# Side-chain replacements in an antibody Fv against an XRE family transcriptional regulator

The target, an XRE family transcriptional regulator: MVKATSITNSIRGLRFEHGEMTQADLARQVGVTRQTIIAIEQGRYSPSLEVAFQIARVFNRPLDEVFQYPAGPTPPASPAPPTPGGRS

The starting Fv, heavy and light variable domains: VH: EVQLVQSGAEVKKPGASVKVSCKASGYTFTDYLMYWVRQAPGQGLEWIGEILIEIGATNFNEKFKSRATLTVDTSTSTAYLELSSLRSEDTAVYYCARGFDDYYWGQGTLVTVSS VL: DIQMTQSPSSLSASVGDRVTITCKASQNINKDLAWFQQKPGKAPKGLIRSGEIYDSGVPSRFSGSGSGTDFTLTISSLQPEDFATYYCQQQSTASSTFGQGTKVEIK

The predicted pose of the binder on its target:
Amino acid sequence: MVKATSITNSIRGLRFEHGEMTQADLARQVGVTRQTIIAIEQGRYSPSLEVAFQIARVFNRPLDEVFQYPAGPTPPASPAPPTPGGRS
Amino acid sequence: EVQLVQSGAEVKKPGASVKVSCKASGYTFTDYLMYWVRQAPGQGLEWIGEILIEIGATNFNEKFKSRATLTVDTSTSTAYLELSSLRSEDTAVYYCARGFDDYYWGQGTLVTVSS
Amino acid sequence: DIQMTQSPSSLSASVGDRVTITCKASQNINKDLAWFQQKPGKAPKGLIRSGEIYDSGVPSRFSGSGSGTDFTLTISSLQPEDFATYYCQQQSTASSTFGQGTKVEIK
């Protein structure tokens, strides 16, 4: 059983930015049905990891700019990345 | 010609189960989402759930989640709704419907639950 | 769950009248809304999907508009065959919901 997804996405806006790409065009480029793209975009179902990367590749965007997962319990601390050189 | 043909009317006693079939033709069955909807006498439409056949994923109205099962047989292009632990308030016409693109609905299956 | 509230619950109108039915969602559903027509004793029939895309064979007198939370179905010149109940359905979350319906009666 597939649970309702907490993953959100920016696919509708990204399609608009990319020449108003249709859901059918995106489906064709990814190799899934248009119904699957519609369902993912609506947030009704989460994609497989491979399909998610394929969608991100179509938009030439990092995965986390296409799909987002809401914050949960605070994860264990990890080293902070270096502050970029003088965002000055 | 897209067609959805449902199984015939059923009369059931409380506590029983019913399984309604929906045979699709005229399109590629696995390319489309299938909805299940019911309508009690004199009432509006009530969404039961859906199955995204390509990936086998389901979503349900919480009201039905513990009692409803959606399955498909791709070799016969047939979808099934099974509803268990029937009560009199489950008396309704049950519809299958193909989502997206032009909508097509089955003719409906009357399920009557009475003692 | 997203609640869908249709207005009015029923109306009576004359042939030729312009009829407007509204559907309000309890939260933003983008354009993920469909409209259906149901005549007594018949299965529902699709009219509009994704808020603005018409099913084949739908007469041009039917139009849909809206985005976000407020949606309308308009019948520009009511015909006798338009006597029916109309439903909206949101398709924006894992738990879809219908509005309660709007019954259109011809005077």

The site comprised a helical face of the target (R34, Q35, T36, I38, A39 and Q42), the flanking loop residues V32, T33, R44 and Y45, and, nearer the N-terminus, A4 and R12. The heavy chain covered the stretch from T33 to Y45, while the light chain met R12, Q42 and R44. Residues are numbered sequentially along each chain, and those not marked heavy or light belong to the target.

All structures and binding outcomes reported here were computed, and none was measured. Each mutant was compared with the parent, meaning the best design at that point, and its replacements were kept only where stated.

## The light-chain contacts and CDR-H3

The first mutant, light D32→Y/S96→G/T93→S, was predicted to reduce binding. In the parent, light D32 lay against Q42, the backbone of light T93 hydrogen-bonded to R44, and light S96 grazed R44. The mutant could not be placed reliably on the target, so its contacts were unknown. Exchanging a small acid for a bulky ring beside Q42 was one possible cause.

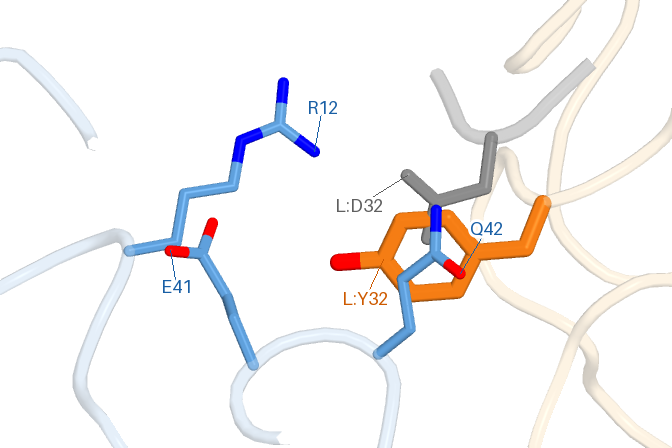
Light D32→Y beside R12, E41 and Q42, with the old side chain in gray, the new one in orange and target residues in blue. Each close-up shows one of several predicted models, with close polar atoms joined by dashes; a bond that most other predictions lack is treated as absent in the text.

In silico, the affinity of light Q91→Y was on par with that of the parent. This position hydrogen-bonded to R44 through its backbone, and tyrosine preserved the bond, which probably explained the tolerance. Heavy F100 lost its contact with Q42 at no evident net cost. Light Q91 was retained.

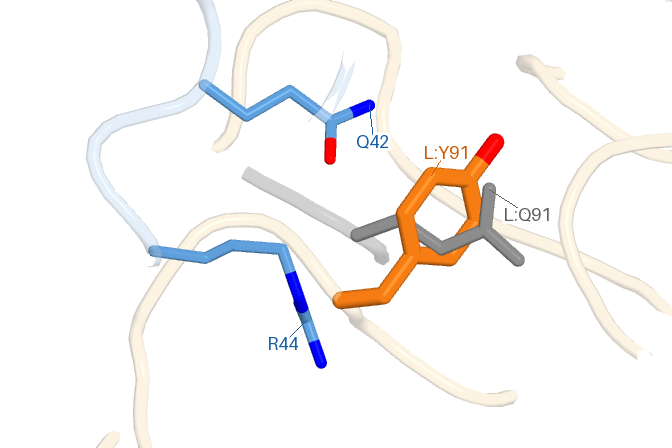
Light Q91→Y with Q42 and R44.

Introduced together, heavy L33→M/F100→S and light D32→S severely compromised the predicted affinity. Heavy F100 had covered Q35, I38 and Q42, light D32 had adjoined Q42, and heavy L33 had only brushed Q35 and Y45. No dependable complex emerged. Serine offers little nonpolar surface to I38, a plausible loss, although its effect was not isolated.

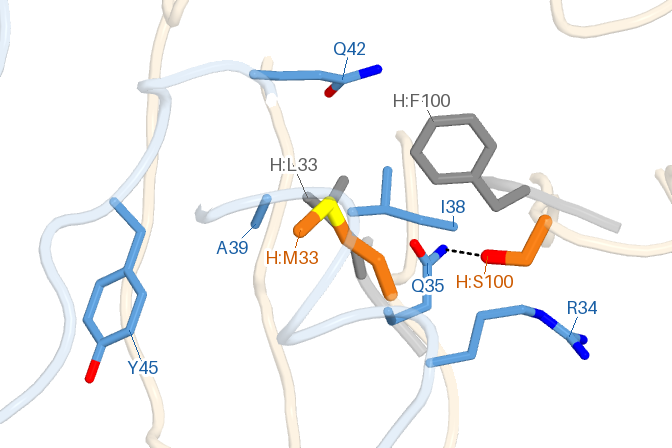
Heavy F100→S/L33→M among R34, Q35, I38, A39, Q42 and Y45.

## CDR-H1, CDR-H2 and the surface from T33 to Y45

Heavy D31→L/E50→I with light S92→G made a far worse predicted binder, whose position on the target was unresolved. Heavy E50 had formed a salt bridge with R44 and a hydrogen bond to Y45, neither of which an isoleucine side chain can supply. This seemed a likelier cause than disturbing heavy D31, which rested on T33, or light S92, which scarcely reached Q42 and R44.

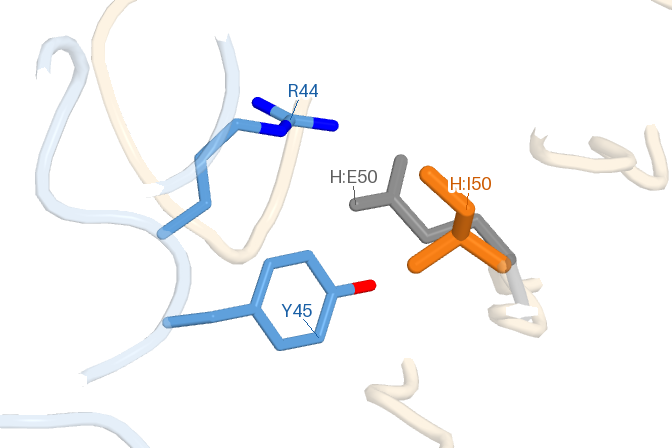
Heavy E50→I near R44 and Y45, with the mutant laid onto the parent's pose.

For heavy Y32→F/D101→N, the prediction was a sharp reduction in binding. Heavy Y32 had packed against Q35, and heavy D101 had paired with R34. Both replacements roughly preserved shape, but one removed a hydroxyl and the other a charge. The binding mode became uncertain, suggesting that shape alone was insufficient beside this arginine.

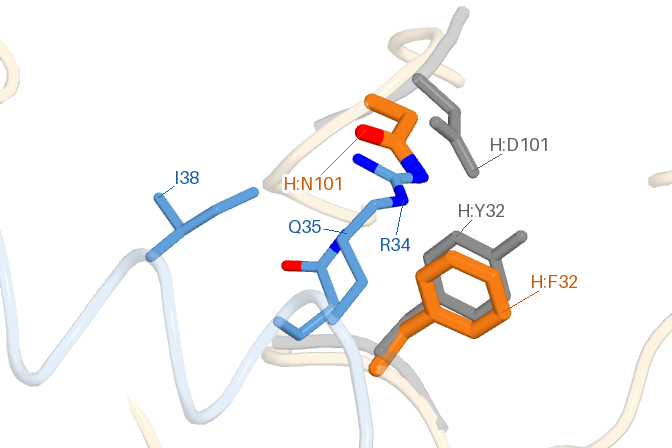
Heavy D101→N/Y32→F near R34, Q35 and I38, superposed on the parent's pose.

The computed affinity of heavy D31→N/Y32→R with light D32→W declined steeply, and no trustworthy arrangement was found. The original residues had contacted T33, Q35 and Q42, respectively. Removing two acids and adding an arginine made the binder more positive, which may have suited a site bearing R12, R34 and R44 poorly. The bulk of tryptophan could also have contributed.

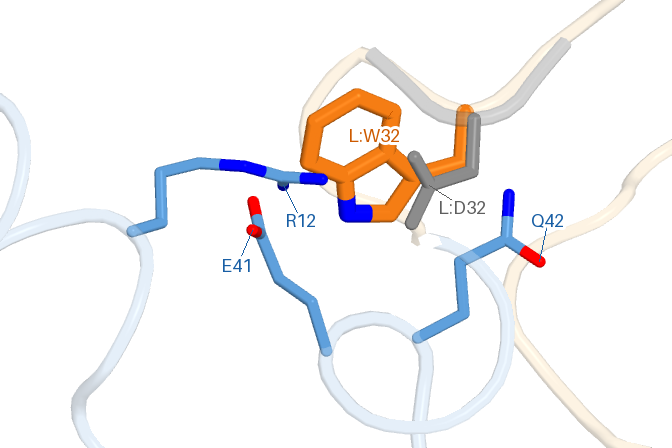
Light D32→W near R12, E41 and Q42, superposed on the parent's pose.

Introducing heavy D31→E with light S96→H greatly weakened predicted binding and left the pose in doubt. Heavy D31 had lain against T33, and light S96 had been at the margin of R44. Both side chains grew, so crowding was conceivable, but these modest contacts did not explain so large a loss.

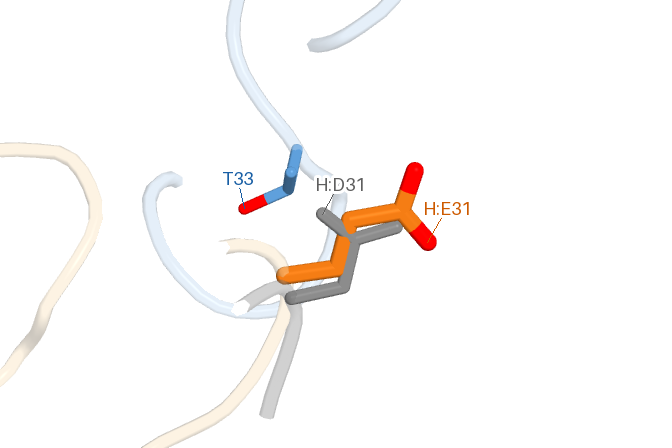
Heavy D31→E beside T33.

Heavy E54→I/A57→T/N59→S was modelled as a much poorer binder, without a well-defined complex. Heavy E54 had hydrogen-bonded to T33 and T36, heavy A57 had touched Y45, and heavy N59 had bonded to Y45 and the R44 backbone. Isoleucine cannot accept hydrogen bonds from the threonine hydroxyls, and serine has a shorter reach than asparagine, so both ends of this polar network were probably disrupted.

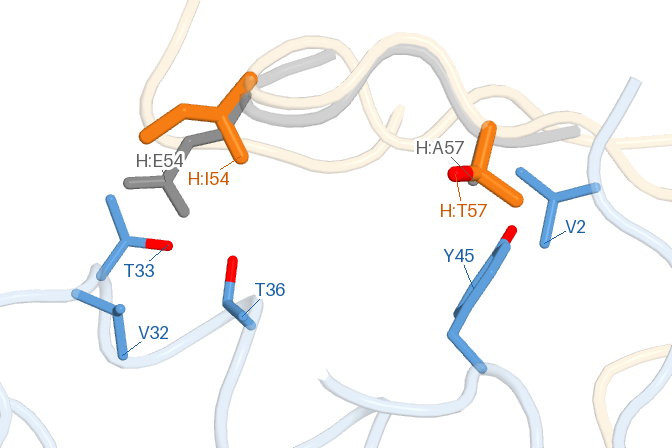
Heavy E54→I/A57→T with V2, V32, T33, T36 and Y45, overlaid on the parent's pose.

## The helical face and the tip of CDR-H2

Heavy F100→L was predicted to enhance binding greatly. Phenylalanine had spread over Q35, I38 and Q42, whereas leucine packed against I38 and A39 and made a backbone hydrogen bond to Q35. Nearby, heavy Y32 gained a hydrogen bond to R34, and heavy D101 gained one to Q35. The smaller, branched side chain apparently fitted the nonpolar patch of the helix better, letting its polar neighbours engage. This mutant became the parent.

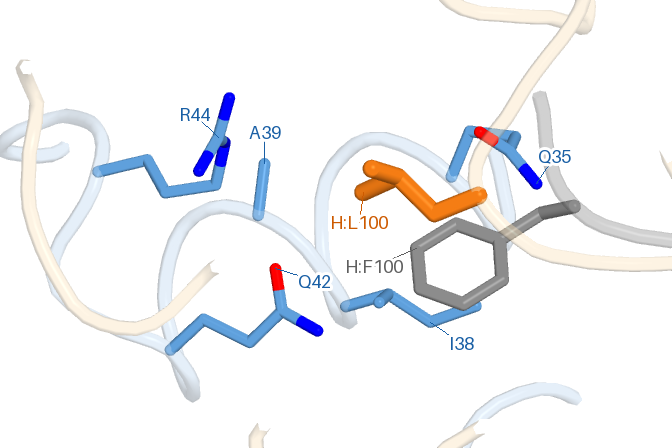
Heavy F100→L among Q35, I38, A39, Q42 and R44.

In silico, heavy T30→S/I55→F with light S92→G improved on the parent's affinity, and all three replacements were carried forward. Heavy I55 had made no persistent contact, but phenylalanine reached V32, T36 and Y45. Heavy L100 also came to rest against R44, while heavy S30 and light G92 remained peripheral. The added aromatic packing was the most plausible source of the gain, though it was not tested alone.

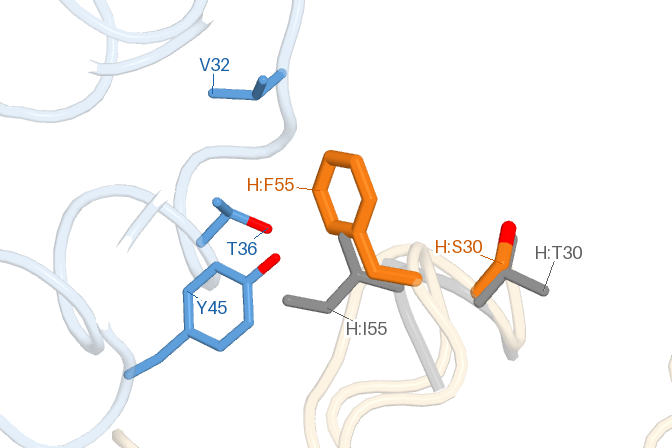
Heavy I55→F/T30→S with V32, T36 and Y45.

Once introduced, heavy N59→Q/L100→D left the predicted affinity badly compromised and the pose unsettled. Heavy N59 had bonded to the R44 backbone, a contact that a longer amide might not reproduce. Aspartate put a charge where heavy L100 had packed against I38, A39 and R44, and burying it there would probably be costly despite the nearby arginine.

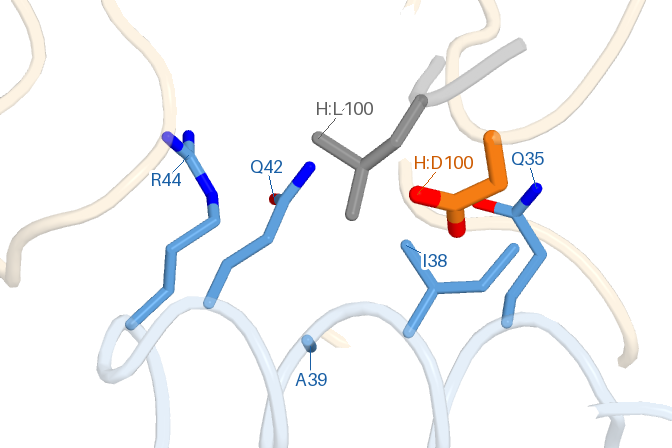
Heavy L100→D among Q35, I38, A39, Q42 and R44, overlaid on the parent's pose.

Heavy N59→F/L100→T gave a far weaker binder in the model, with no credible placement. The phenylalanine ring could not replace the hydrogen bond from heavy N59 to the R44 backbone. Threonine, shorter and more polar than leucine, would be expected to cover I38 and A39 less well. Either loss could have accounted for the result.

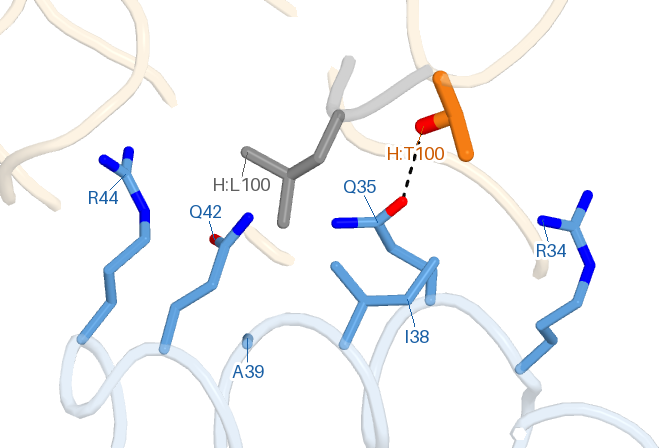
Heavy L100→T with R34, Q35, I38, A39, Q42 and R44.

## The contacts around Q35, Q42 and Y45

For heavy L33→T with light D32→Q, the prediction was reduced binding. Threonine turned a marginal contact with Q35 into packing and a hydrogen bond. Glutamine added a hydrogen bond to Q42 but gave up the salt bridge that light D32 made with R12 in this parent. Heavy G99 lost its backbone bond to Q35, and heavy L100 traded A39 and R44 for Q35. The new hydrogen bonds apparently did not repay the lost ion pair and altered CDR-H3 contacts.

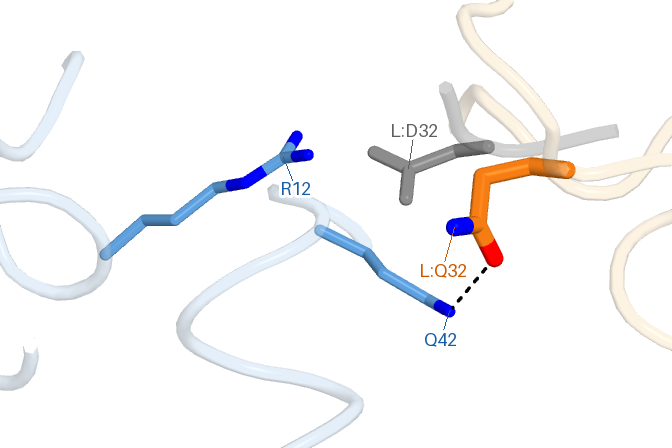
Light D32→Q with R12 and Q42.

The modelled affinity of heavy L52→S/F55→G with light N30→V fell far below the parent's, and the complex could not be assigned with confidence. Heavy L52 and F55 had together covered T36 and Y45, with the ring extending to V32, whereas light N30 had only skimmed R12. Serine and glycine presumably stripped away most of this hydrophobic cover.

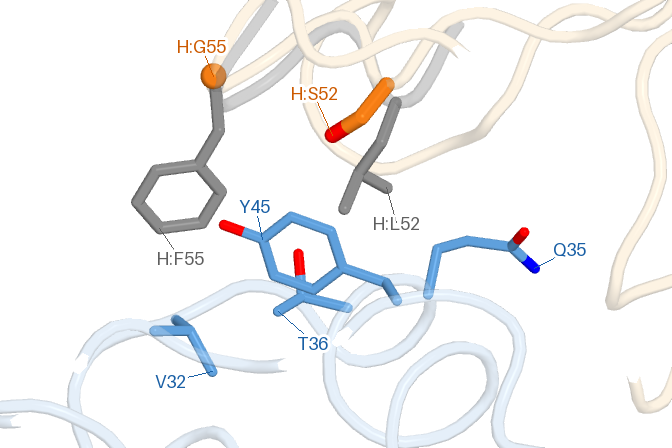
Heavy L52→S/F55→G near V32, Q35, T36 and Y45, laid onto the parent's pose.

Introduced into the parent, heavy L33→I/L52→H lowered the expected affinity drastically and yielded no reliable pose. Heavy L33 had made only glancing contact with Q35, while heavy L52 had packed against T36 and Y45. A polar, planar imidazole may have been a poor substitute for leucine there, although a contribution from the β-branched isoleucine could not be excluded.

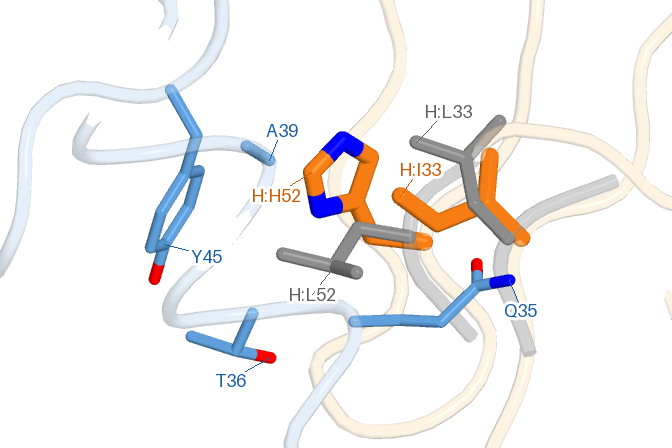
Heavy L52→H/L33→I with Q35, T36, A39 and Y45.

Heavy A57→S with light G51→A made a better predicted binder, and this became the parent. Serine lay against Y45 just as alanine had, and light position 51 had no lasting contact with the target in either form. The contacts therefore left the gain unexplained.

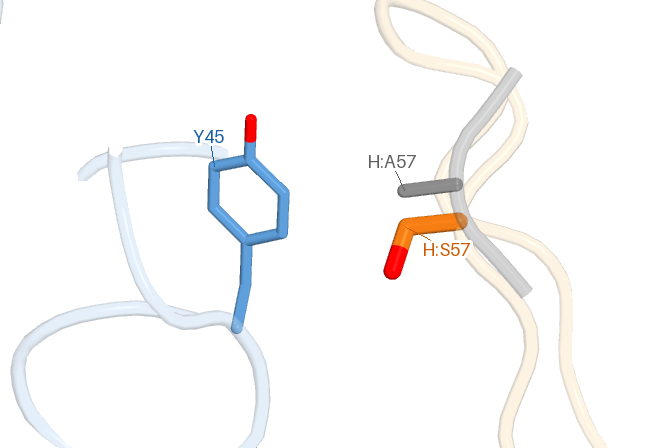
Heavy A57→S beside Y45.

Heavy F55→I/S57→A with light D32→E was predicted to reduce binding. The heavy-chain replacements restored the starting residues: alanine still touched Y45, but isoleucine lost the packing against V32, T36 and Y45. Glutamate kept the negative charge, yet hydrogen-bonded to Q42 and no longer paired with R12. Side-chain length thus seemed to matter at light position 32, although the lost ring could equally have caused the decline.

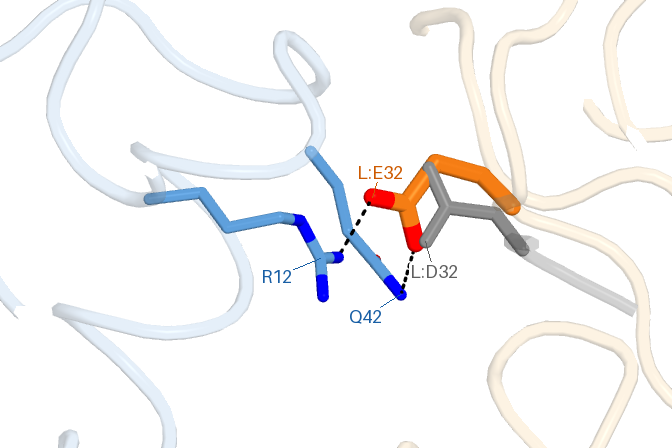
Light D32→E with R12 and Q42.

In silico, the affinity of heavy N59→K/L100→Y with light T93→S declined sharply. Light S93 preserved the backbone bond to R44, but lysine lost the bond made by heavy N59 and hardly met R44. Tyrosine left A39, packed against Q35, I38 and Q42, and hydrogen-bonded to Q42 and R44. Although heavy D31 gained contact with T33, the bonds from heavy Y32 to R34 and heavy D101 to Q35 disappeared, as did a salt bridge between heavy D102 and R34. This largely reversed the changes seen with heavy F100→L, suggesting that a ring here kept neighbouring residues from engaging the helix.

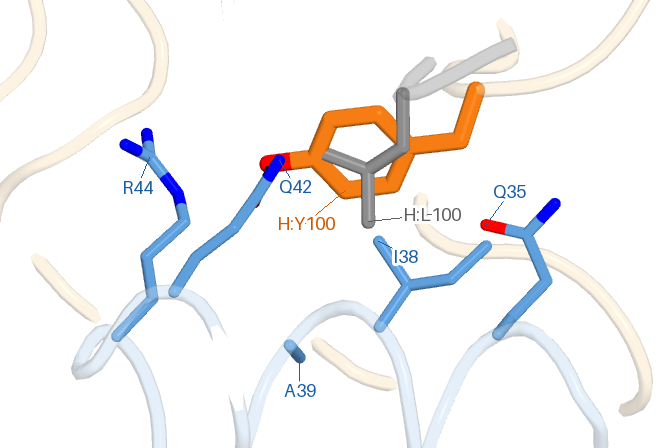
Heavy L100→Y among Q35, I38, A39, Q42 and R44.

## The interface as a whole

The best design carried heavy T30→S/I55→F/A57→S/F100→L and light G51→A/S92→G. It was predicted to bind far better than the starting Fv, and its interface was modelled with confidence.

Its sequence was: VH: EVQLVQSGAEVKKPGASVKVSCKASGYTFSDYLMYWVRQAPGQGLEWIGEILIEFGSTNFNEKFKSRATLTVDTSTSTAYLELSSLRSEDTAVYYCARGLDDYYWGQGTLVTVSS VL: DIQMTQSPSSLSASVGDRVTITCKASQNINKDLAWFQQKPGKAPKGLIRSAEIYDSGVPSRFSGSGSGTDFTLTISSLQPEDFATYYCQQQGTASSTFGQGTKVEIK

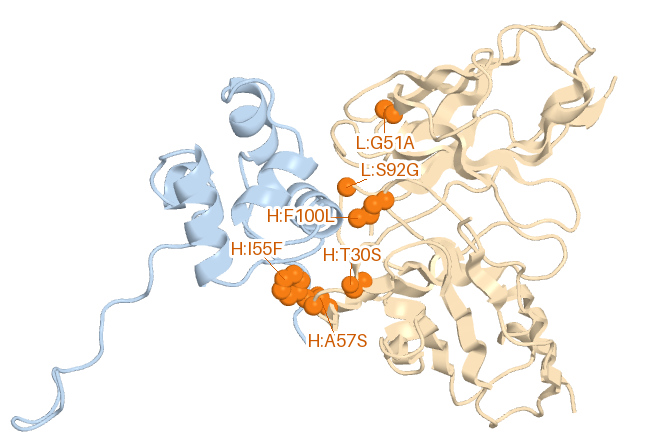
The whole final complex, with the target in pale blue, the binder in pale orange and side chains that differ from the start as orange spheres.

The predictions favoured a hydrophobic core bordered by well-matched polar groups. The clearest preference, and the only gain traced to a single replacement, was for leucine at heavy position 100, against I38 and A39. Heavy L52 and F55 supplied nonpolar cover for V32, T36 and Y45, with a small residue at heavy position 57 alongside.

Around this core, the favoured designs offered an acid to each arginine: heavy D101 and D102 to R34, heavy E50 to R44, and light D32 to R12. Hydrogen bonds came from the side chains of heavy Y32 (to R34), heavy E54 (to T33 and T36) and heavy N59 (to the R44 backbone). Light Q91 and T93 held R44 through their backbones, and those bonds survived replacement.

The predictions argued against aromatic, small polar or charged residues at heavy position 100, polar residues at heavy position 52, loss of the acids facing the arginines, and substitutes for heavy N59 or light D32. Most of these cautions rested on combined replacements and remained inferences. Extra hydrogen bonds to Q35 or Q42 were not enough when existing packing and salt bridges were lost with them.